Side-chain swaps in a nanobody modelled against a Novosphingobium thioesterase

The surface considered here, on a thioesterase from Novosphingobium, consisted of a short piece of strand, the loop that follows it, and a helical stretch near the C-terminus with its flanking loops. It offered a binder a mix of hydrophobic side chains, charged groups and accessible backbone. The binder was a 112-residue nanobody. Nothing was measured: the structures were predicted, and the effect of each swap was inferred from how the model rated the interface.

Target sequence: MPKPDPSLLNPSRYTGRHVIMPRFGDLDYNMHVNNAAMAMFMEDARFCFNRSNGFYDDLGESKSMLVSIAIEFLEQTHVDTPVTVHSAYERLGRSSLTLLQLATQDNRAVAFARSVVVTATSAGVAMPLPAAFVEKAHTLMLRP

Starting nanobody: EVQLVESGGGLVQAGGSLRLSCVASGIDIEDRYLAWYRQPPGNERDWVATIVDDSTTYADSVKGRFTVSRDNAKNTLYLQMNSLEPEDTATYYCWDFENGIWGQGTLVTVSS

Predicted starting complex, target first:
Amino acid sequence: MPKPDPSLLNPSRYTGRHVIMPRFGDLDYNMHVNNAAMAMFMEDARFCFNRSNGFYDDLGESKSMLVSIAIEFLEQTHVDTPVTVHSAYERLGRSSLTLLQLATQDNRAVAFARSVVVTATSAGVAMPLPAAFVEKAHTLMLRP
Amino acid sequence: EVQLVESGGGLVQAGGSLRLSCVASGIDIEDRYLAWYRQPPGNERDWVATIVDDSTTYADSVKGRFTVSRDNAKNTLYLQMNSLEPEDTATYYCWDFENGIWGQGTLVTVSS
């Protein structure tokens, strides 16, 4: 993935916020947050963002699946300070969501992710995004 | 190439009416979730209204005054604005949630 557009590294454009305290188990040999842990932080924040906006309740019996995630590791992430993951929706297709996530520490961008989630039946047949979710999505989209 | 082109803005007196148009090309609007946003001078973009299939939802500040509709044959989204107030002064944008690209918008100025 090419380097993210610098305008996407502005936390004020994002509509959700989740704070994570790194733990000893999240660290690599150099006492920095390792890449796998950052991916887990992104996942935790994505779940909280989707849950807090009612996405999972609106799905009913439909399922959601992460079908791709691309993470850019921008700077080292340290254990001593909370990591904040900022989240927003970028695009809504008929049966898909694209999410952007920006992780910051000490007001510095440390990681950026773009994820695609799809909605489908348990058998894998594509299903439209829930109408109730789409109606409120305007509050959750990446700000201009 | 996907484009959404807003038009119909202008200067109007308070209490007046105006209809905005958003003509789409490169997509078929009946397959899309669509919205109107507006950006008052010096402020952030605010949501105005959403149309999902046959359902419409409006911001509290415009309920009862604004109506969103579409004409699938003309591939055009409309915003009918009635009982305009000076606070409605803004650049108005249409939005396709899948597209994610903002156009130039159309300026509405409501004078007192």
């Amino acid at each position: 993935m090419p380097k993210p557009d610098p305008s996407l590294l502005n936390p004020s454009r994002y509509t959700g916020r989740h704070v994570i305290m790194p733990r000893f188990g999240d660290l690599d040999y150099n006492m920095h947050v390792n890449n796998a842990a950052m991916a887990m932080f992104m996942e935790d924040a994505r779940f909280c963002f989707n849950r807090s906006n009612g996405f999972y309740d609106d799905l009913g019996e439909s399922k959601s699946m992460l079908v791709s995630i691309a993470i850019e590791f921008l700077e080292q992430t340290h254990v001593d300070t909370p990591v904040t993951v900022h989240s927003a929706y970028e695009r809504l297709g008929r049966s898909s969501l694209t999410l952007l996530q920006l992780a910051t520490q000490d007001n510095r961008a440390v990681a950026f992710a773009r994820s695609v989630v799809v909605t489908a039946t348990s058998a894998g047949v594509a299903m439209p995004l829930p109408a109730a979710f789409v109606e409120k999505a305007h509050t959750l989209m990446l700000r201009p | 190439e996907v484009q959404l082109v807003e038009s119909g803005g202008g200067l109007v007196q308070a209490g007046g009416s105006l209809r905005l148009s958003c003509v789409a090309s490169g997509i078929d609007i009946e397959d899309r979730y669509l919205a109107w946003y507006r950006q008052p001078p010096g402020n952030e973009r605010d949501w105005v209204a959403t149309i999902v299939d046959d359902s419409t939802t409006y911001a509290d500040s415009v309920k009862g005054r604004f109506t969103v509709s579409r004409d699938n044959a003309k591939n055009t989204l409309y915003l009918q604005m009635n009982s305009l107030e000076p606070e409605d002064t803004a650049t108005y944008y249409c939005w396709d949630f899948e597209n994610g690209i903002w156009g130039q918008g159309t300026l509405v100025t409501v004078s007192s």

Numbering runs sequentially along each chain and follows no antibody scheme. Each variant was compared with the parent sequence, meaning the best design at that point. Initially this was the starting nanobody, which the model could not place on the target with confidence.

The first variant, G100K, put a long, positively charged side chain in CDR3, at a glycine with no reliable contacts to list. It was predicted to be deleterious and was dropped. The binding mode remained uncertain, so no particular interaction could be blamed.

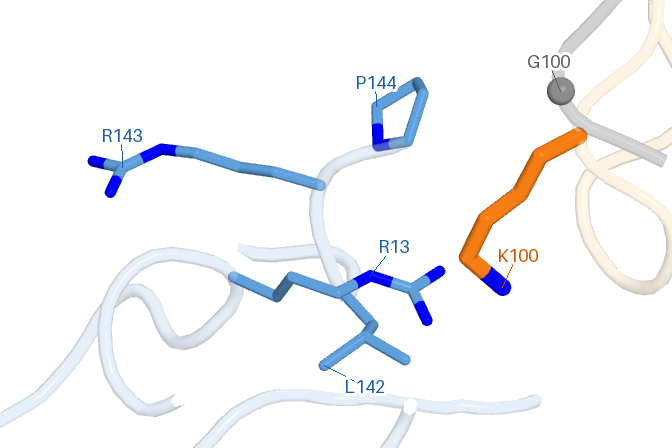
G100K with the old binder laid onto the new pose, showing the old residue in gray, the new one in orange, and target residues Arg13, Leu142, Arg143 and Pro144 in blue. Each close-up shows one of several predicted models, with close polar atoms joined by dashes; the text goes by what most predictions agree on, which may be fewer bonds.

F97I replaced an aromatic ring in CDR3 with a smaller, branched aliphatic group. The partners of Phe97 were likewise unknown at this stage. The prediction was deleterious. Ile97 kept the position hydrophobic, but the complex was still too poorly defined to explain the decline.

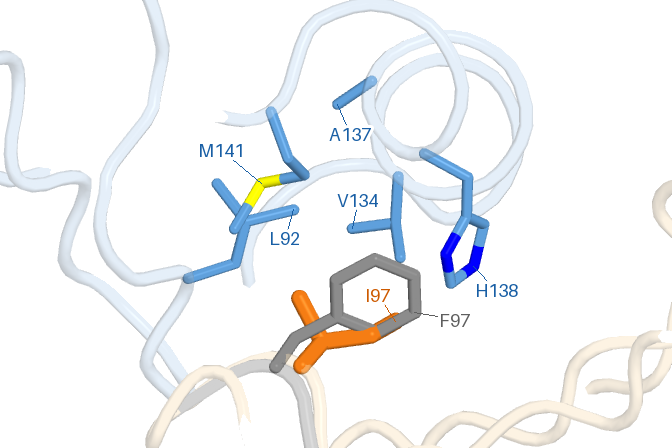
F97I, with target residues Leu92, Val134, Ala137, His138 and Met141.

F97K exchanged the same phenylalanine for a flexible, charged residue. This too was predicted to be deleterious. No trustworthy arrangement emerged, leaving no contacts to interpret, and Phe97 stayed.

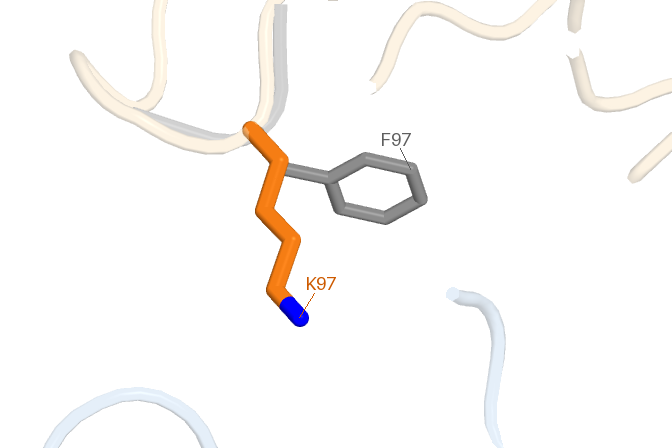
F97K with the old binder laid onto the new pose, and no target residue close enough to draw.

In CDR1, Y33Q traded a tyrosine, as yet without defined partners, for a polar amide. The swap was predicted to be deleterious. Glutamine can form hydrogen bonds but has no ring; with neither design confidently placed, it was impossible to say whether that mattered.

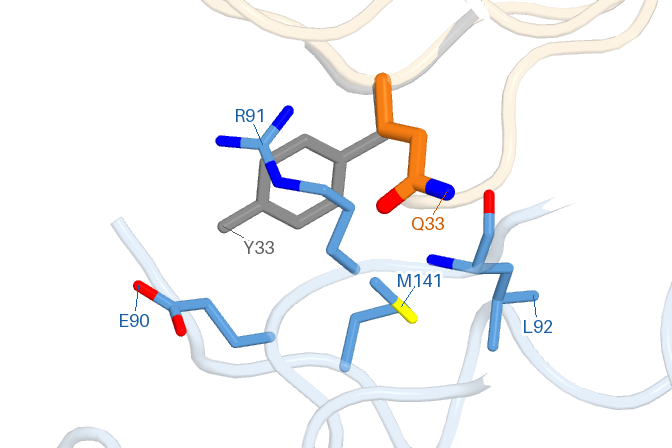
Y33Q with the old binder laid onto the new pose, beside target residues Glu90, Arg91, Leu92 and Met141.

N99D turned a CDR3 amide with no established contacts into a carboxylate of nearly the same shape. It was predicted to be strongly beneficial, and this variant became the parent sequence. The nanobody now had a well-defined position, with the backbone of Asp99 hydrogen-bonded to the target's Arg91. A negative charge near that arginine plausibly helped, although the modelled bond came from the main chain and does not by itself explain so large a gain.

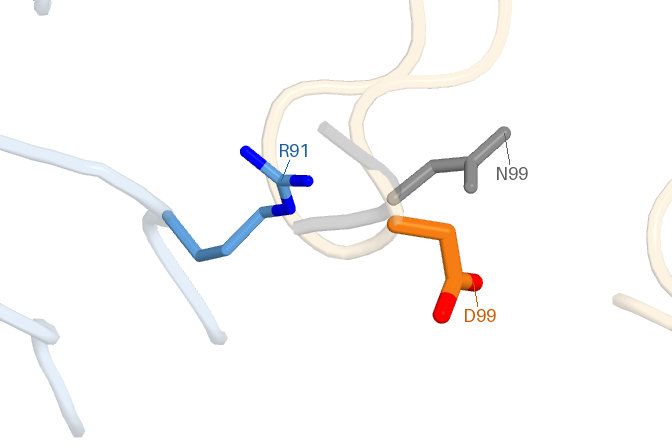
N99D, with target residue Arg91.

V52L lengthened a CDR2 side chain that rested against Ala131 and Val134 on the target's helix. The predicted effect was strongly deleterious, and the model could no longer settle on a binding mode. Leucine is also hydrophobic, so shape was the likely problem: its longer reach may not have fitted where the compact valine lay close to the helix.

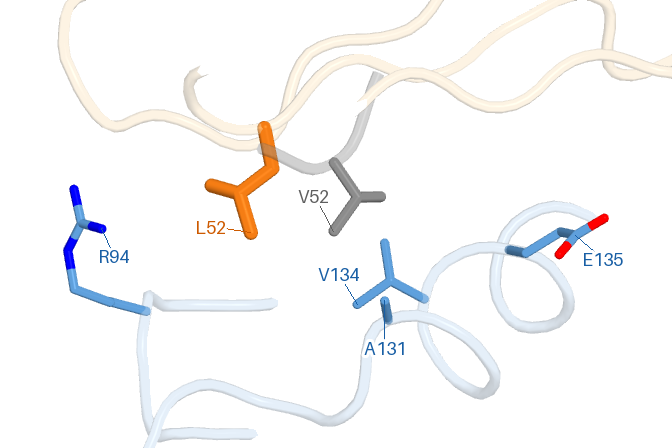
V52L, with target residues Arg94, Ala131, Val134 and Glu135.

Also in CDR2, S55N replaced a serine that hydrogen-bonded to the target's Glu135. This swap was predicted to be neutral and was not adopted. Asn55 only grazed Glu135, while the nanobody's Val52 gained contact with that glutamate and its Glu98 stopped packing against the target's Leu92. Either the serine's hydrogen bond contributed little, or these shifts made up for it.

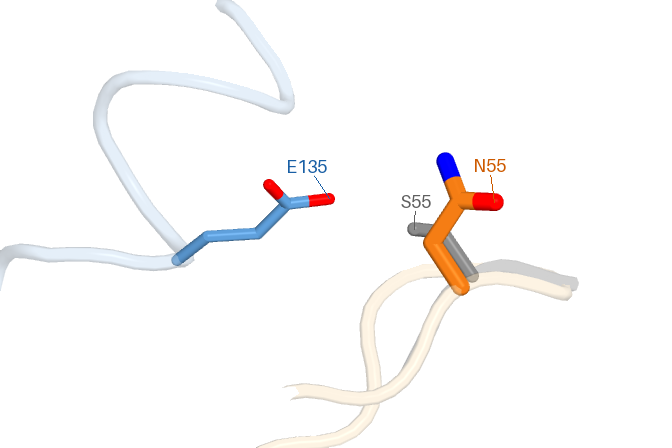
S55N, with target residue Glu135.

F97Y added a hydroxyl to the CDR3 ring. In the parent sequence, Phe97 lay against the target's Leu92 and Met141 and shared a main-chain hydrogen bond with Leu92. The addition was predicted to be strongly deleterious, and confidence in the complex was lost. A hydroxyl needs both room and a polar partner, and this hydrophobic patch may have offered neither.

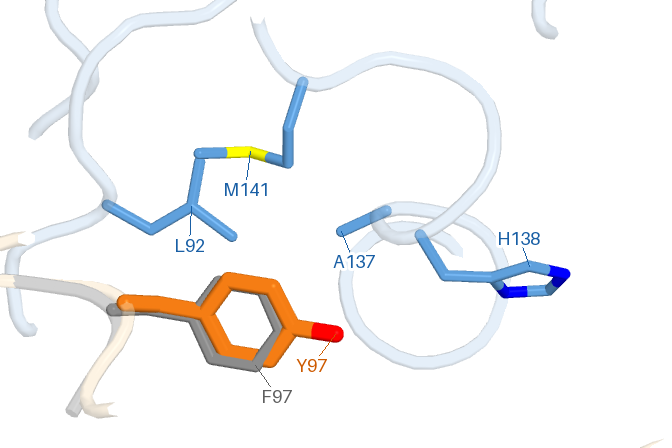
F97Y, with target residues Leu92, Ala137, His138 and Met141.

T57F put a large ring in place of a CDR2 threonine that leaned on the target's Glu135. It was predicted to be deleterious. Phe57 reached both Ala131 and Glu135, but the hydrogen bond from the nanobody's Ser55 to Glu135 disappeared. Since S55N had given up that bond at no evident cost, its loss was probably not the whole explanation. A bulky nonpolar ring may simply have been a poor neighbor for the charged glutamate, even though it touched more of the helix.

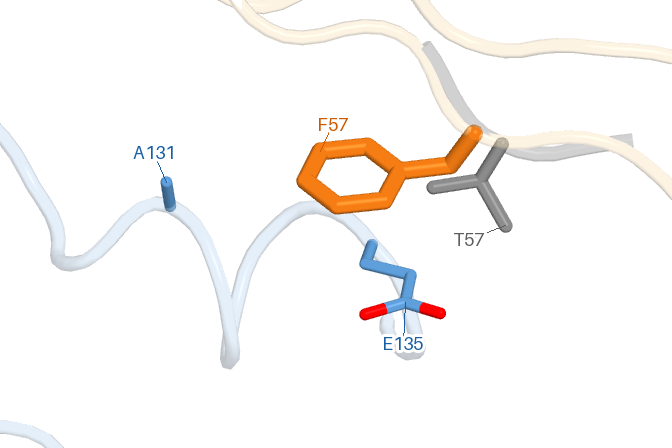
T57F, with target residues Ala131 and Glu135.

Y33F removed only the hydroxyl from Tyr33. In the parent sequence, this CDR1 residue nestled against the target's Gly93, Arg94, Leu129 and Val134 and hydrogen-bonded to the backbone of Arg94 and Leu129. The outcome was predicted to be strongly deleterious, with no dependable placement left. Because the ring was retained, the result pointed to the hydroxyl, which probably tied the nanobody to the main chain of the target's loops.

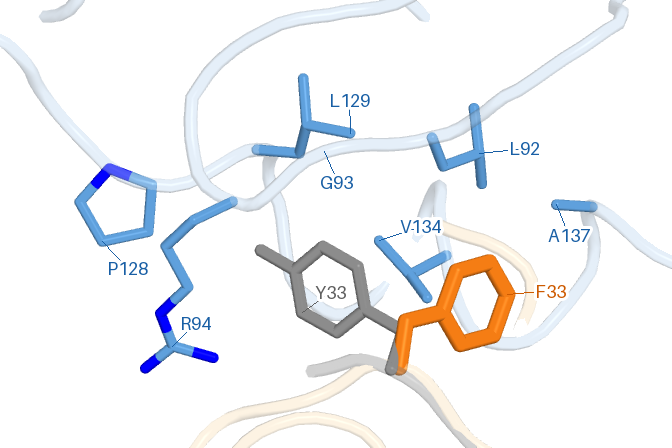
Y33F laid onto the earlier design's pose, among target residues Leu92, Gly93, Arg94, Pro128, Leu129 and Val134.

F97V shrank the CDR3 side chain that covered the target's Leu92 and Met141. A strongly deleterious effect was predicted, and the binding mode became uncertain. Valine could in principle make the same main-chain bond to Leu92, so the likelier cause was a side chain too short to fill the patch. Together with the isoleucine, lysine and tyrosine variants, this suggested a preference for a large, flat, wholly nonpolar group.

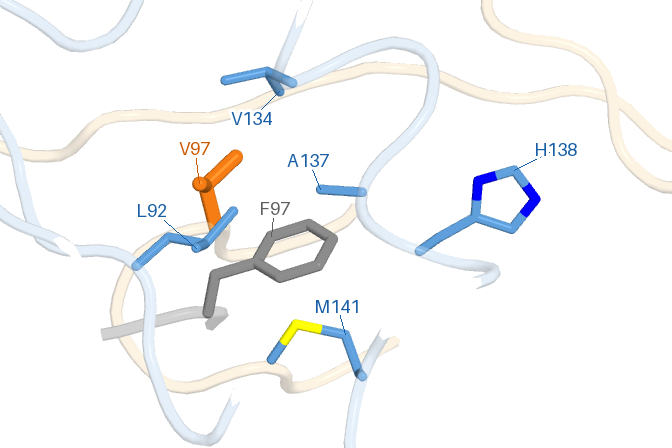
F97V, with target residues Leu92, Val134, Ala137, His138 and Met141.

Y33V put a small branched residue where the tyrosine had bridged the target's Arg94 and Leu129 loops. It was predicted to be strongly deleterious. The model found no convincing complex, presumably because valine supplied neither the ring's broad surface nor its hydrogen-bonding tip.

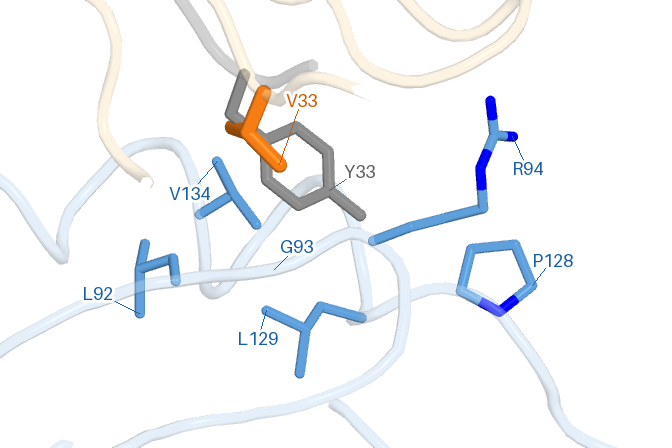
Y33V, with target residues Leu92, Gly93, Arg94, Pro128, Leu129 and Val134.

Y33L offered a longer aliphatic side chain for the same space between the target's loops and Val134. Again the prediction was strongly deleterious, and the nanobody's position was unresolved. Hydrophobic bulk apparently could not stand in for tyrosine. The earlier glutamine variant, though made on a poorly defined parent, hinted that polarity alone was not enough either.

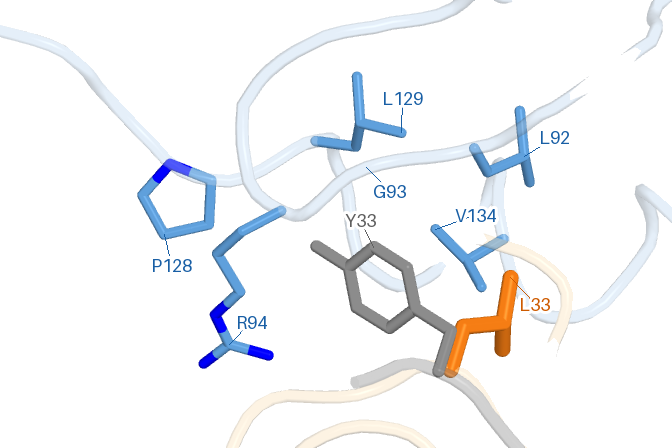
Y33L laid onto the earlier design's pose, among target residues Leu92, Gly93, Arg94, Pro128, Leu129 and Val134.

G100P replaced the most flexible residue with the most constrained, at a CDR3 position where glycine just brushed the target's Arg91. The swap was predicted to be beneficial and joined N99D in the parent sequence. Pro100 sat against Arg91, and its neighbors in the nanobody changed their contacts. Asp99 exchanged its backbone hydrogen bond for a salt bridge with Arg91, and the backbone of Glu98 now hydrogen-bonded to that arginine. Proline may have both added packing surface and held the loop in a suitable shape. Lysine, tried here before N99D, would have lacked that rigidity and brought a like charge toward the arginine.

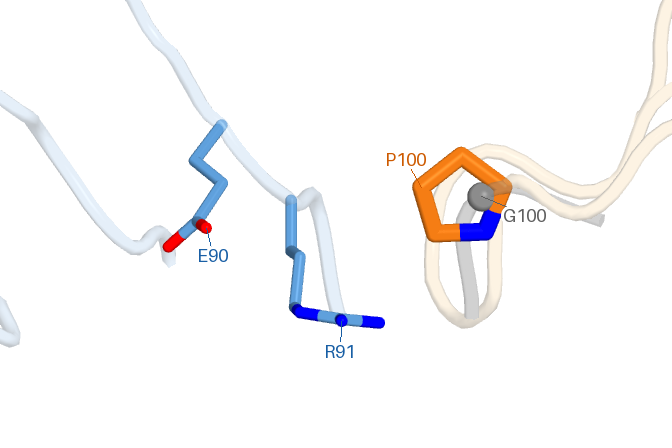
G100P, with target residues Glu90 and Arg91.

D53L substituted a nonpolar side chain for the CDR2 aspartate that formed a salt bridge with the target's Arg94. This was predicted to be strongly deleterious. Leu53 made only glancing contact with Arg94. The two residues branch similarly, so the loss of the charge pair was the most likely cause.

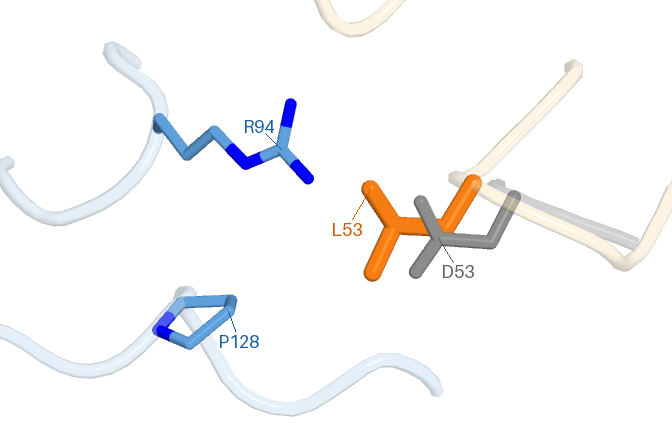
D53L, with target residues Arg94 and Pro128.

Y33V was then tried on the parent sequence carrying N99D+G100P, in which Tyr33 still touched the target's Gly93, Arg94, Leu129 and Val134 and made the same hydrogen bonds. It was predicted to be strongly deleterious here as well, and the complex again lost definition. The improved CDR3 evidently could not compensate for the missing tyrosine.

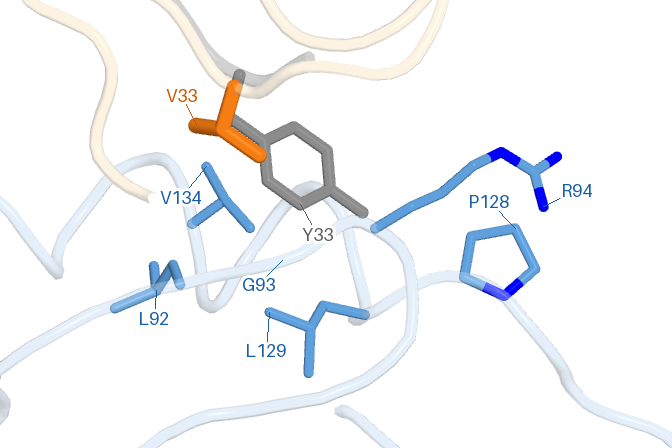
Y33V in the N99D+G100P background, with target residues Leu92, Gly93, Arg94, Pro128, Leu129 and Val134.

The best design overall was N99D+G100P. It was predicted to be far better than the starting nanobody, and its interface was modelled with confidence.

Final nanobody: EVQLVESGGGLVQAGGSLRLSCVASGIDIEDRYLAWYRQPPGNERDWVATIVDDSTTYADSVKGRFTVSRDNAKNTLYLQMNSLEPEDTATYYCWDFEDPIWGQGTLVTVSS

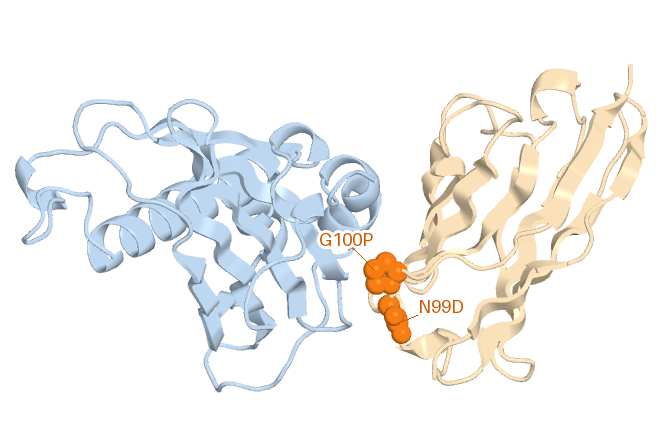
The whole final complex, with the target in pale blue, the nanobody in pale orange, and the side chains changed by N99D+G100P as orange spheres.

Against this target, the predictions favored two aromatic anchors with different chemistry. Nanobody position 33 called for tyrosine, with its ring against the target's loops and Val134 and its hydroxyl available to the backbone of Arg94 and Leu129. Position 97 called for phenylalanine, covering the target's Leu92 and Met141. The main chain of the nanobody's Phe97 and Glu98 also hydrogen-bonded with that of Leu92, and framework Trp47 rested on the target's His138, although neither Glu98 nor Trp47 was varied.

Around those anchors, the predictions favored acidic partners for the target's arginines: Asp53 for Arg94, and Asp99 for Arg91, supported by Pro100. Along the target's helix they favored compact side chains, with Val52 against Ala131 and Val134 and Thr57 beside Glu135, while position 55 tolerated serine or asparagine. The changes they argued against were extra bulk at 52 or 57, removing the charge at 53, lysine at 100, and replacing either aromatic anchor, even with a residue that differed by a single hydroxyl.